A nanobody against a Sel1 repeat protein

The surface this nanobody covers is made of helices and their connecting loops, with nonpolar side chains lying beside polar and charged ones. It belongs to a Sel1 repeat family protein from an unclassified Saccharibacter, and our sequence may be just one domain.

The target: MENHFMKRSFLTLPLVIALTTSAAISQSLPPDDHQNVASLQSAADQGNSDAQLKLGIMYFNGQEVPQNEAKAAEWFQKSADQGDENAQKALKALFR

The starting nanobody: EVQLVESGGGLVQAGGSLRLSCVASGITGDLNASAWYRQPPGNERDWVATIMRIFELYADSVKGRFTVSRDNAKNTLYLQMNSLEPEDTATYYCWDHRNRIWGQGTLVTVSS

Backbone model:
């Protein structure tokens, strides 16, 4: 007689929320939202410094992509080369 | 198991302030909840603020109004939100990059 109930691997309720796109209520429309990895990657490749910064932050935090500080530093460097102050701070944080 | 719990959300009038907390539980190591994100209704999750070692980084939309801080003794990440605007209405999440977990979220509603 075995339990049909296994509780050991209930995990990541927040992850399920991320997969469940609720029927959206269009309340506000931020003019420049680049958090989606695909759209951030495209804008960053085209030289948008804000997108480069945000993509670096995504790699640093491991959100949507595996954490990778080397990739983060690459994107921060490209953004910093364009004068982005957050990217300059981020590079200082990564280098000690 | 490790969990992040956000609190401090609620209904506030424009111009008001709220302080969000993100508390880590169930782990004894160096849990580093280090970032705040928010998801406005019907929109994608957007970066708000990050602590990188001793530096604080802020999205342009919140610079000068929000302050991120951490109390390592309490395993708590804070977000002080001042001069709130209706556009700040969202569910706020904290992120721990070491354990790769999100918090449950806390709703902030800013009414005009």
């Amino acid at each position: 007689m075995e339990n049909h109930f296994m509780k050991r691997s209930f995990l990541t309720l927040p992850l399920v929320i991320a997969l469940t796109t609720s029927a959206a209520i269009s309340q506000s429309l931020p003019p420049d939202d680049h958090q989606n990895v695909a759209s951030l990657q495209s804008a960053a490749d085209q030289g948008n410094s804000d997108a480069q910064l945000k993509l670096g932050i995504m790699y640093f935090n491991g959100q949507e992509v595996p954490q990778n500080e080397a990739k983060a530093a690459e994107w921060f460097q490209k953004s910093a080369d364009q004068g982005d102050e957050n990217a300059q701070k981020a590079l200082k944080a990564l280098f000690r | 198991e490790v969990q992040l719990v956000e609190s401090g959300g609620g209904l506030v009038q424009a111009g008001g302030s709220l302080r969000l907390s993100c508390v880590a539980s169930g782990i004894t190591g160096d849990l580093n909840a280090s970032a705040w994100y928010r998801q406005p209704p019907g929109n994608e999750r957007d970066w708000v603020a990050t602590i990188m070692r001793i530096f604080e980084l802020y999205a342009d939309s919140v610079k000068g109004r929000f302050t991120v801080s951490r109390d390592n003794a309490k395993n708590t990440l804070y977000l002080q939100m001042n001069s709130l605007e209706p556009e700040d209405t969202a569910t706020y999440y904290c992120w721990d990059h070491r354990n790769r977990i999100w918090g449950q979220g806390t709703l902030v509603t800013v009414s005009s």

Both chains are numbered sequentially, without an antibody scheme. All structures and changes in binding here are predictions, not measurements. Each step alters the working design, the best so far, and is compared with it.

We begin in CDR2 with F55G, which ranks worse. The binder's phenylalanine rests against target K92 and A93, whereas the glycine variant cannot be placed with confidence. Removing the side chain probably costs packing, and may loosen the loop.

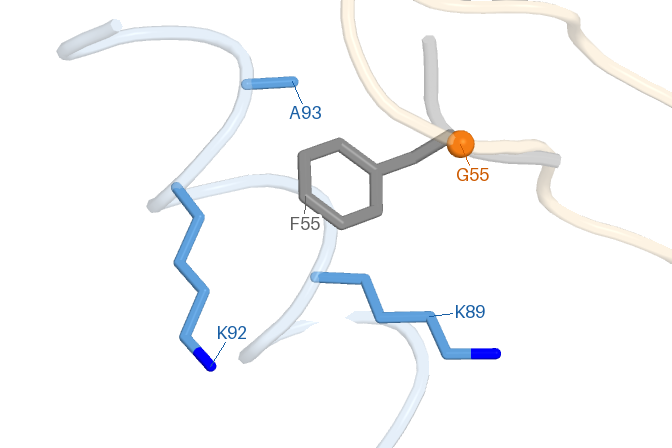
F55G near target K89, K92 and A93, with the old side chain gray, the new orange and target residues blue. Only one of the repeated predictions is pictured each time, with dashes for its possible hydrogen bonds; only those that persist from model to model count as bonds in the text.

Next is H97T, in CDR3, and the modelled interface improves. Histidine simply lies against target N61. Threonine keeps that contact, hydrogen bonds to N61's side chain and backbone, and touches target Q67. A smaller polar residue seems to fit this spot better, and T97 enters the working design.

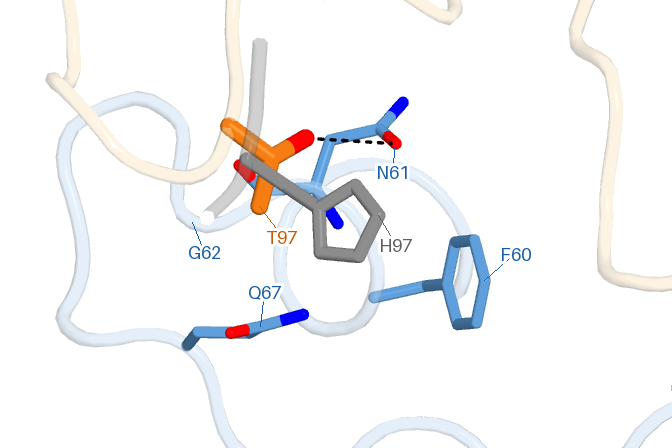
H97T with target F60, N61, G62 and Q67.

With F55M, the ranking is about the same. Methionine keeps the contact with target A93 and trades target K92 for K89. A flexible chain can apparently replace the ring here, though we keep phenylalanine.

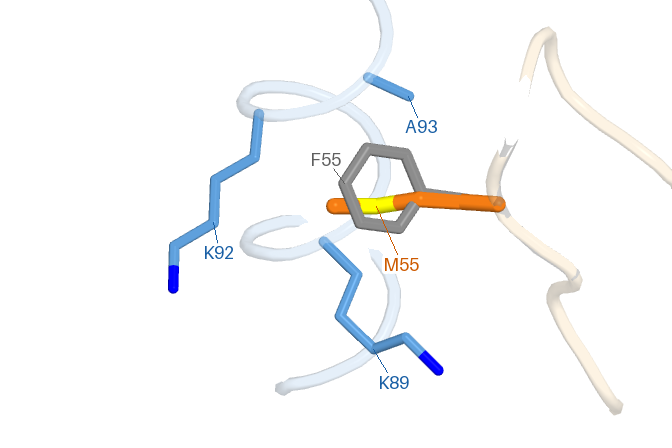
F55M with target K89, K92 and A93, the old binder overlaid on the new pose.

M52K, also in CDR2, ranks far worse. The binder's methionine sits among target F60, F76, A90 and A93, a thoroughly nonpolar group. The lysine variant has no reliable pose, plausibly because burying a charge there is costly.

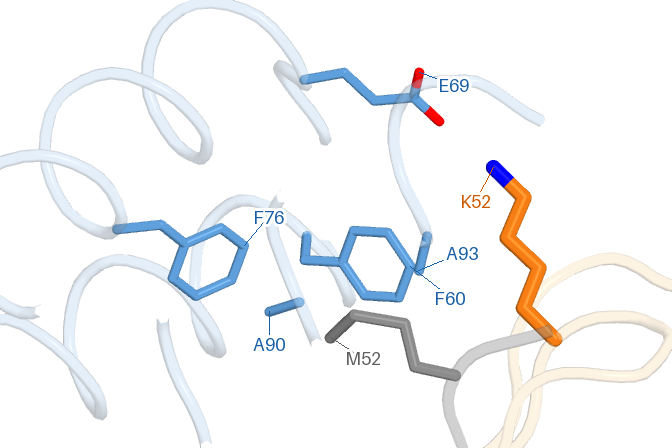
M52K near target F60, E69, F76, A90 and A93.

Back in CDR3, T97S leaves the modelled interface about as good. Serine still touches target N61, but loses threonine's hydrogen bonds and its contact with target Q67. So those bonds may matter less than having a small side chain. Threonine stays.

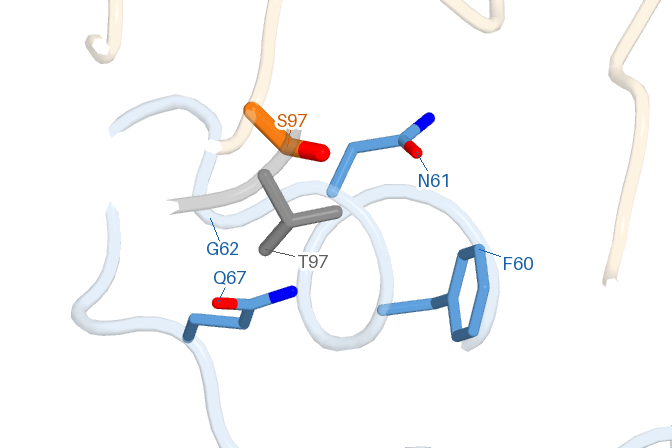
T97S with target F60, N61, G62 and Q67.

F55Y ranks about level with the working design. Tyrosine lies against target K92 and A93 just as phenylalanine does, and its hydroxyl finds no partner. We leave it aside.

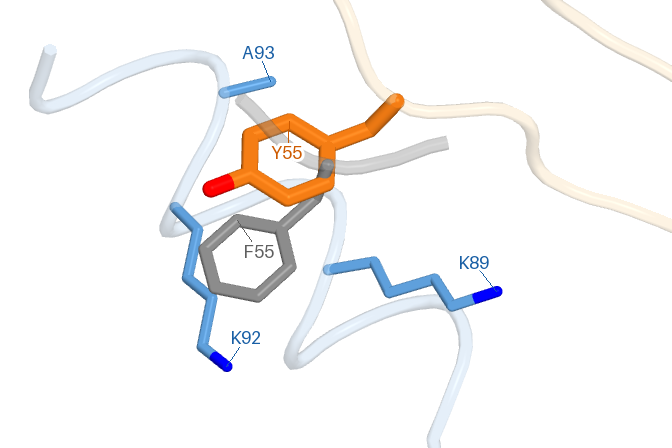
F55Y with target K89, K92 and A93.

At the base of CDR3 we try W95T, and the modelled interface deteriorates sharply. Tryptophan covers target N61 and Q63 and hydrogen bonds to N61's backbone. Threonine touches and bonds to Q63 but no longer reaches N61. The likely trouble is that so small a residue cannot replace the broad indole surface.

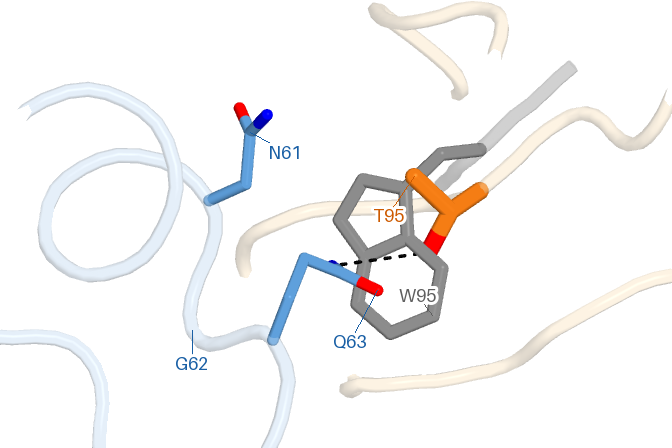
W95T with target N61, G62 and Q63.

E56L, in CDR2, makes no real difference to the ranking. This binder position hydrogen bonds to target K89 through its backbone, which leucine does as well as glutamate. E56 remains.

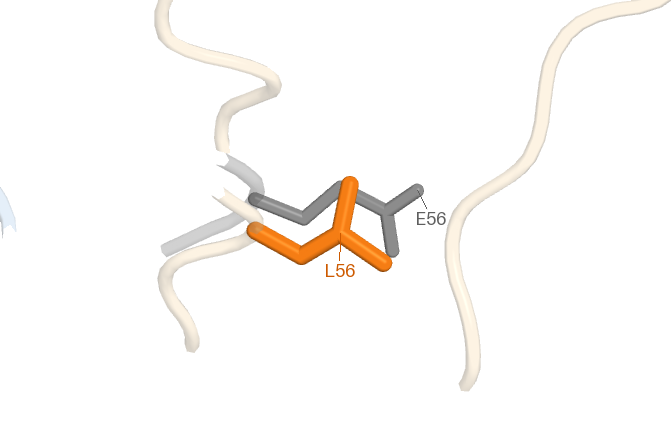
E56L, with no target residue close enough to draw.

The substitution M52V ranks about the same. Valine keeps target F60 and A93, gives up F76 and A90, and touches L94, while binder S34 gains a hydrogen bond to target N61. Taken with the lysine result, this suggests that nonpolar character counts for more than length. We keep methionine.

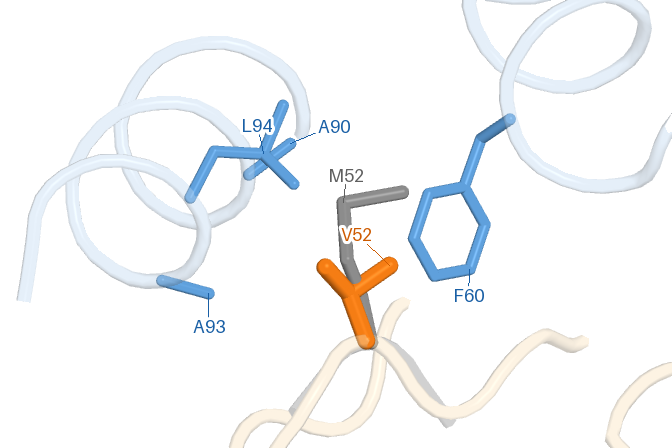
M52V with target F60, A90, A93 and L94, the old binder overlaid on the new pose.

Next door, R53K also leaves the ranking essentially unchanged. Arginine forms a salt bridge with target E69, rests on target A93 and hydrogen bonds to its backbone. Lysine only grazes target A93 and L94, so arginine's polar contacts seem to bring little net benefit. Lysine is not adopted.

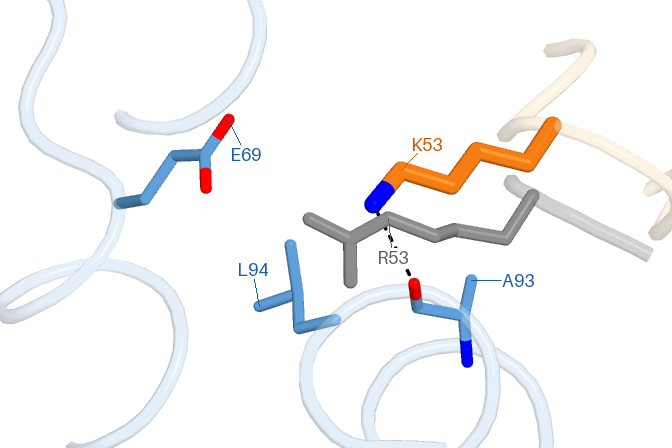
R53K with target E69, A93 and L94.

W95F and T97V come together in CDR3, and the pair ranks far worse. Both original residues hydrogen bond to target N61. Neither new side chain can do so, and no dependable pose emerges. This polar patch may object to purely nonpolar partners, but we cannot divide the blame between the substitutions.

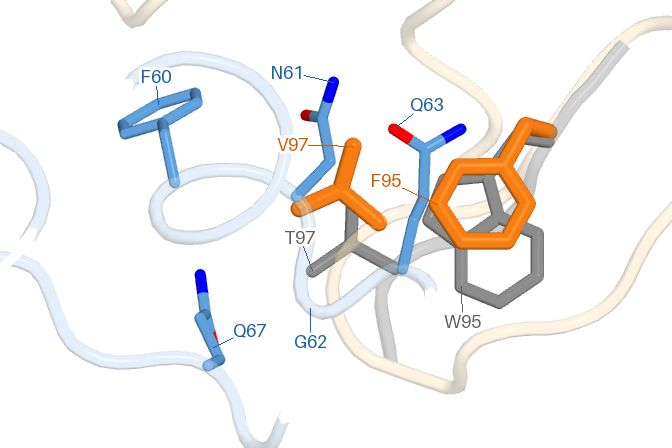
W95F and T97V overlaid on the earlier pose, with target F60, N61, G62, Q63 and Q67.

With T50Y, in CDR2, the modelled interface deteriorates badly. The binder's threonine fits against target F60, while the tyrosine variant's placement is uncertain. The simplest reading is that there is no room for the ring.

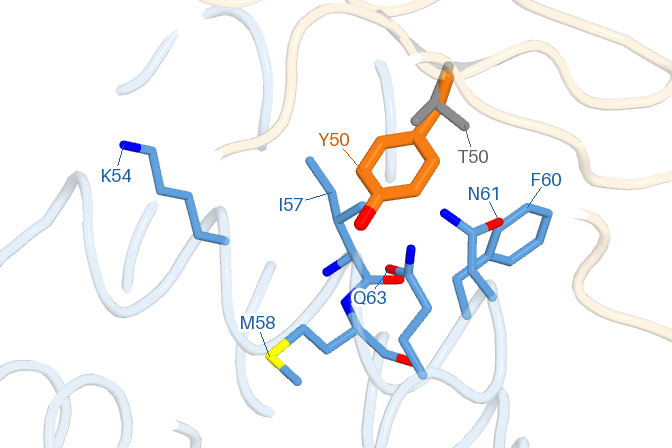
T50Y overlaid on the earlier pose, with target K54, I57, M58, F60, N61 and Q63.

E56Q ranks much like the working design and is not kept. The backbone hydrogen bond to target K89 persists. As with leucine, removing the charge has little effect, which fits a side chain that plays no direct part.

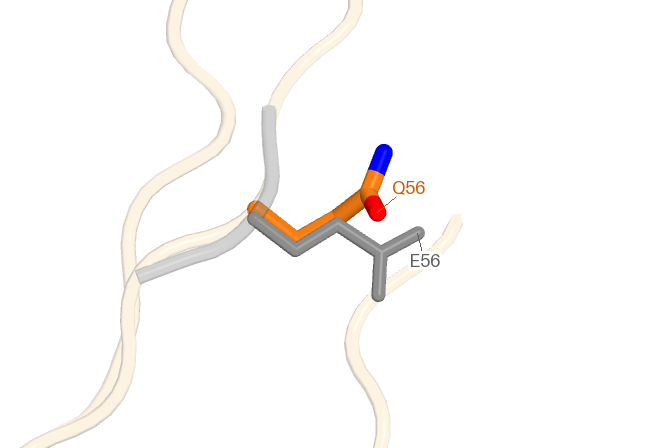
E56Q, with no target residue near enough to show.

Now R53Y, which ranks far better. Tyrosine gives up arginine's salt bridge to target E69 and its bond to the backbone of A93, and lies against target F60 and A93. Binder A33 also meets F60, and binder M52 and W47 reach target L94 and L53 respectively, though binder W95 loses its bond to the backbone of target N61. An aromatic ring probably covers this nonpolar patch better than either charged chain. Y53 joins the working design.

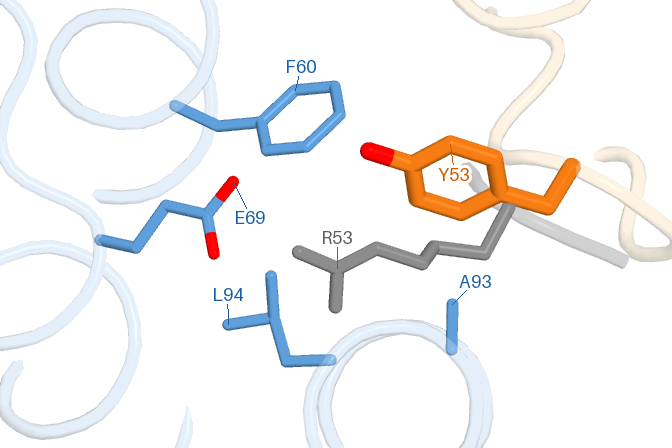
R53Y with target F60, E69, A93 and L94.

In CDR3, W95Y with R100K ranks worse. Like tryptophan, tyrosine touches target N61 and Q63, though it bonds to N61's backbone instead of its side chain. Arginine by now only brushes N61, whereas lysine touches and bonds to target Q67. Elsewhere, binder R45 loses a salt bridge to target D33. These contacts do not clearly explain the decline, and neither substitution is isolated.

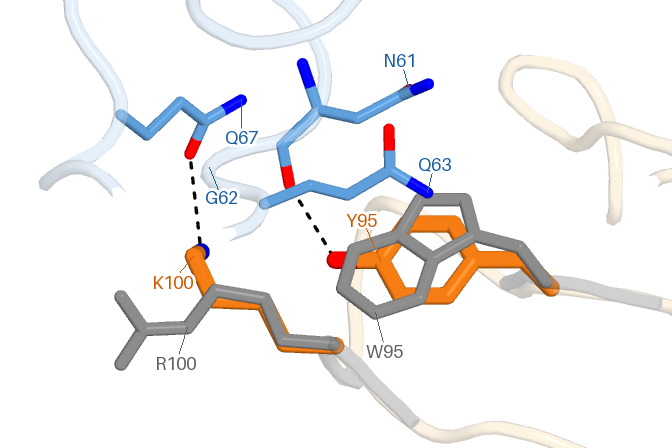
W95Y and R100K with target N61, G62, Q63 and Q67.

With I54D and F55Q together in CDR2, the modelled interface improves. Isoleucine has no lasting target contact, and aspartate only skims target A93 and R96. Glutamine lies along target K89, K92 and A93, as phenylalanine does in the working design. Binder Y53 gains a hydrogen bond to target E69 and binder Y37 one to target N61, while the salt bridge from binder R45 to target D33 goes. Polar residues may suit this positively charged rim, but the credit belongs to the pair, and both are kept.

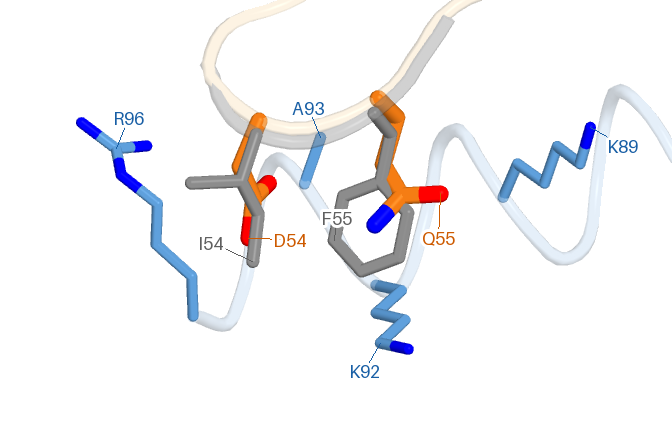
I54D and F55Q with target K89, K92, A93 and R96.

That gives the best design overall, carrying R53Y, I54D, F55Q and H97T. It ranks far better than the start, and its interface is predicted with confidence.

The final nanobody: EVQLVESGGGLVQAGGSLRLSCVASGITGDLNASAWYRQPPGNERDWVATIMYDQELYADSVKGRFTVSRDNAKNTLYLQMNSLEPEDTATYYCWDTRNRIWGQGTLVTVSS

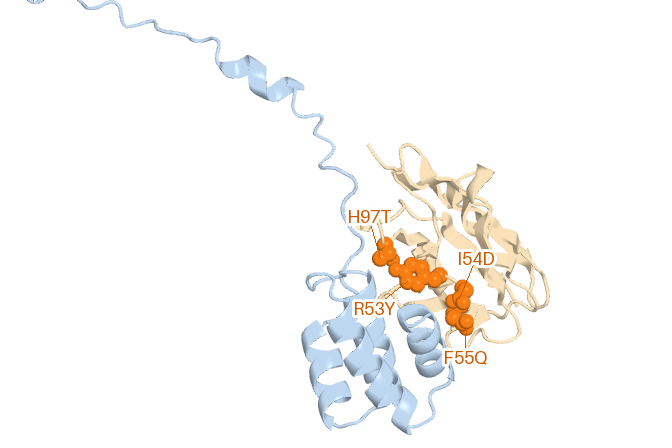
The final complex, target pale blue and binder pale orange, with side chains that differ from the start as orange spheres.

So what does this target want? On its nonpolar patch of F60, F76, A90, A93 and L94, the predictions favor a hydrophobic residue at binder position 52, methionine or valine, with tyrosine at 53 and the compact threonine at 50. At target N61 and Q63, they favor tryptophan at binder 95 and a small polar residue at 97. Framework residues complete the modelled interface: binder Y37 bonds to target N61 and Q63, binder W47 rests on target L53 and I57, and binder D46 pairs with target K54.

The rim around target K89 and K92 looks more forgiving. Binder 55 accepts phenylalanine, tyrosine or methionine, with glutamine favored when paired with aspartate at 54, and binder 56 works through its backbone. In the binder, the predictions argue against lysine at 52, a bulky ring at 50, glycine at 55, a small residue at 95, and making both 95 and 97 purely nonpolar.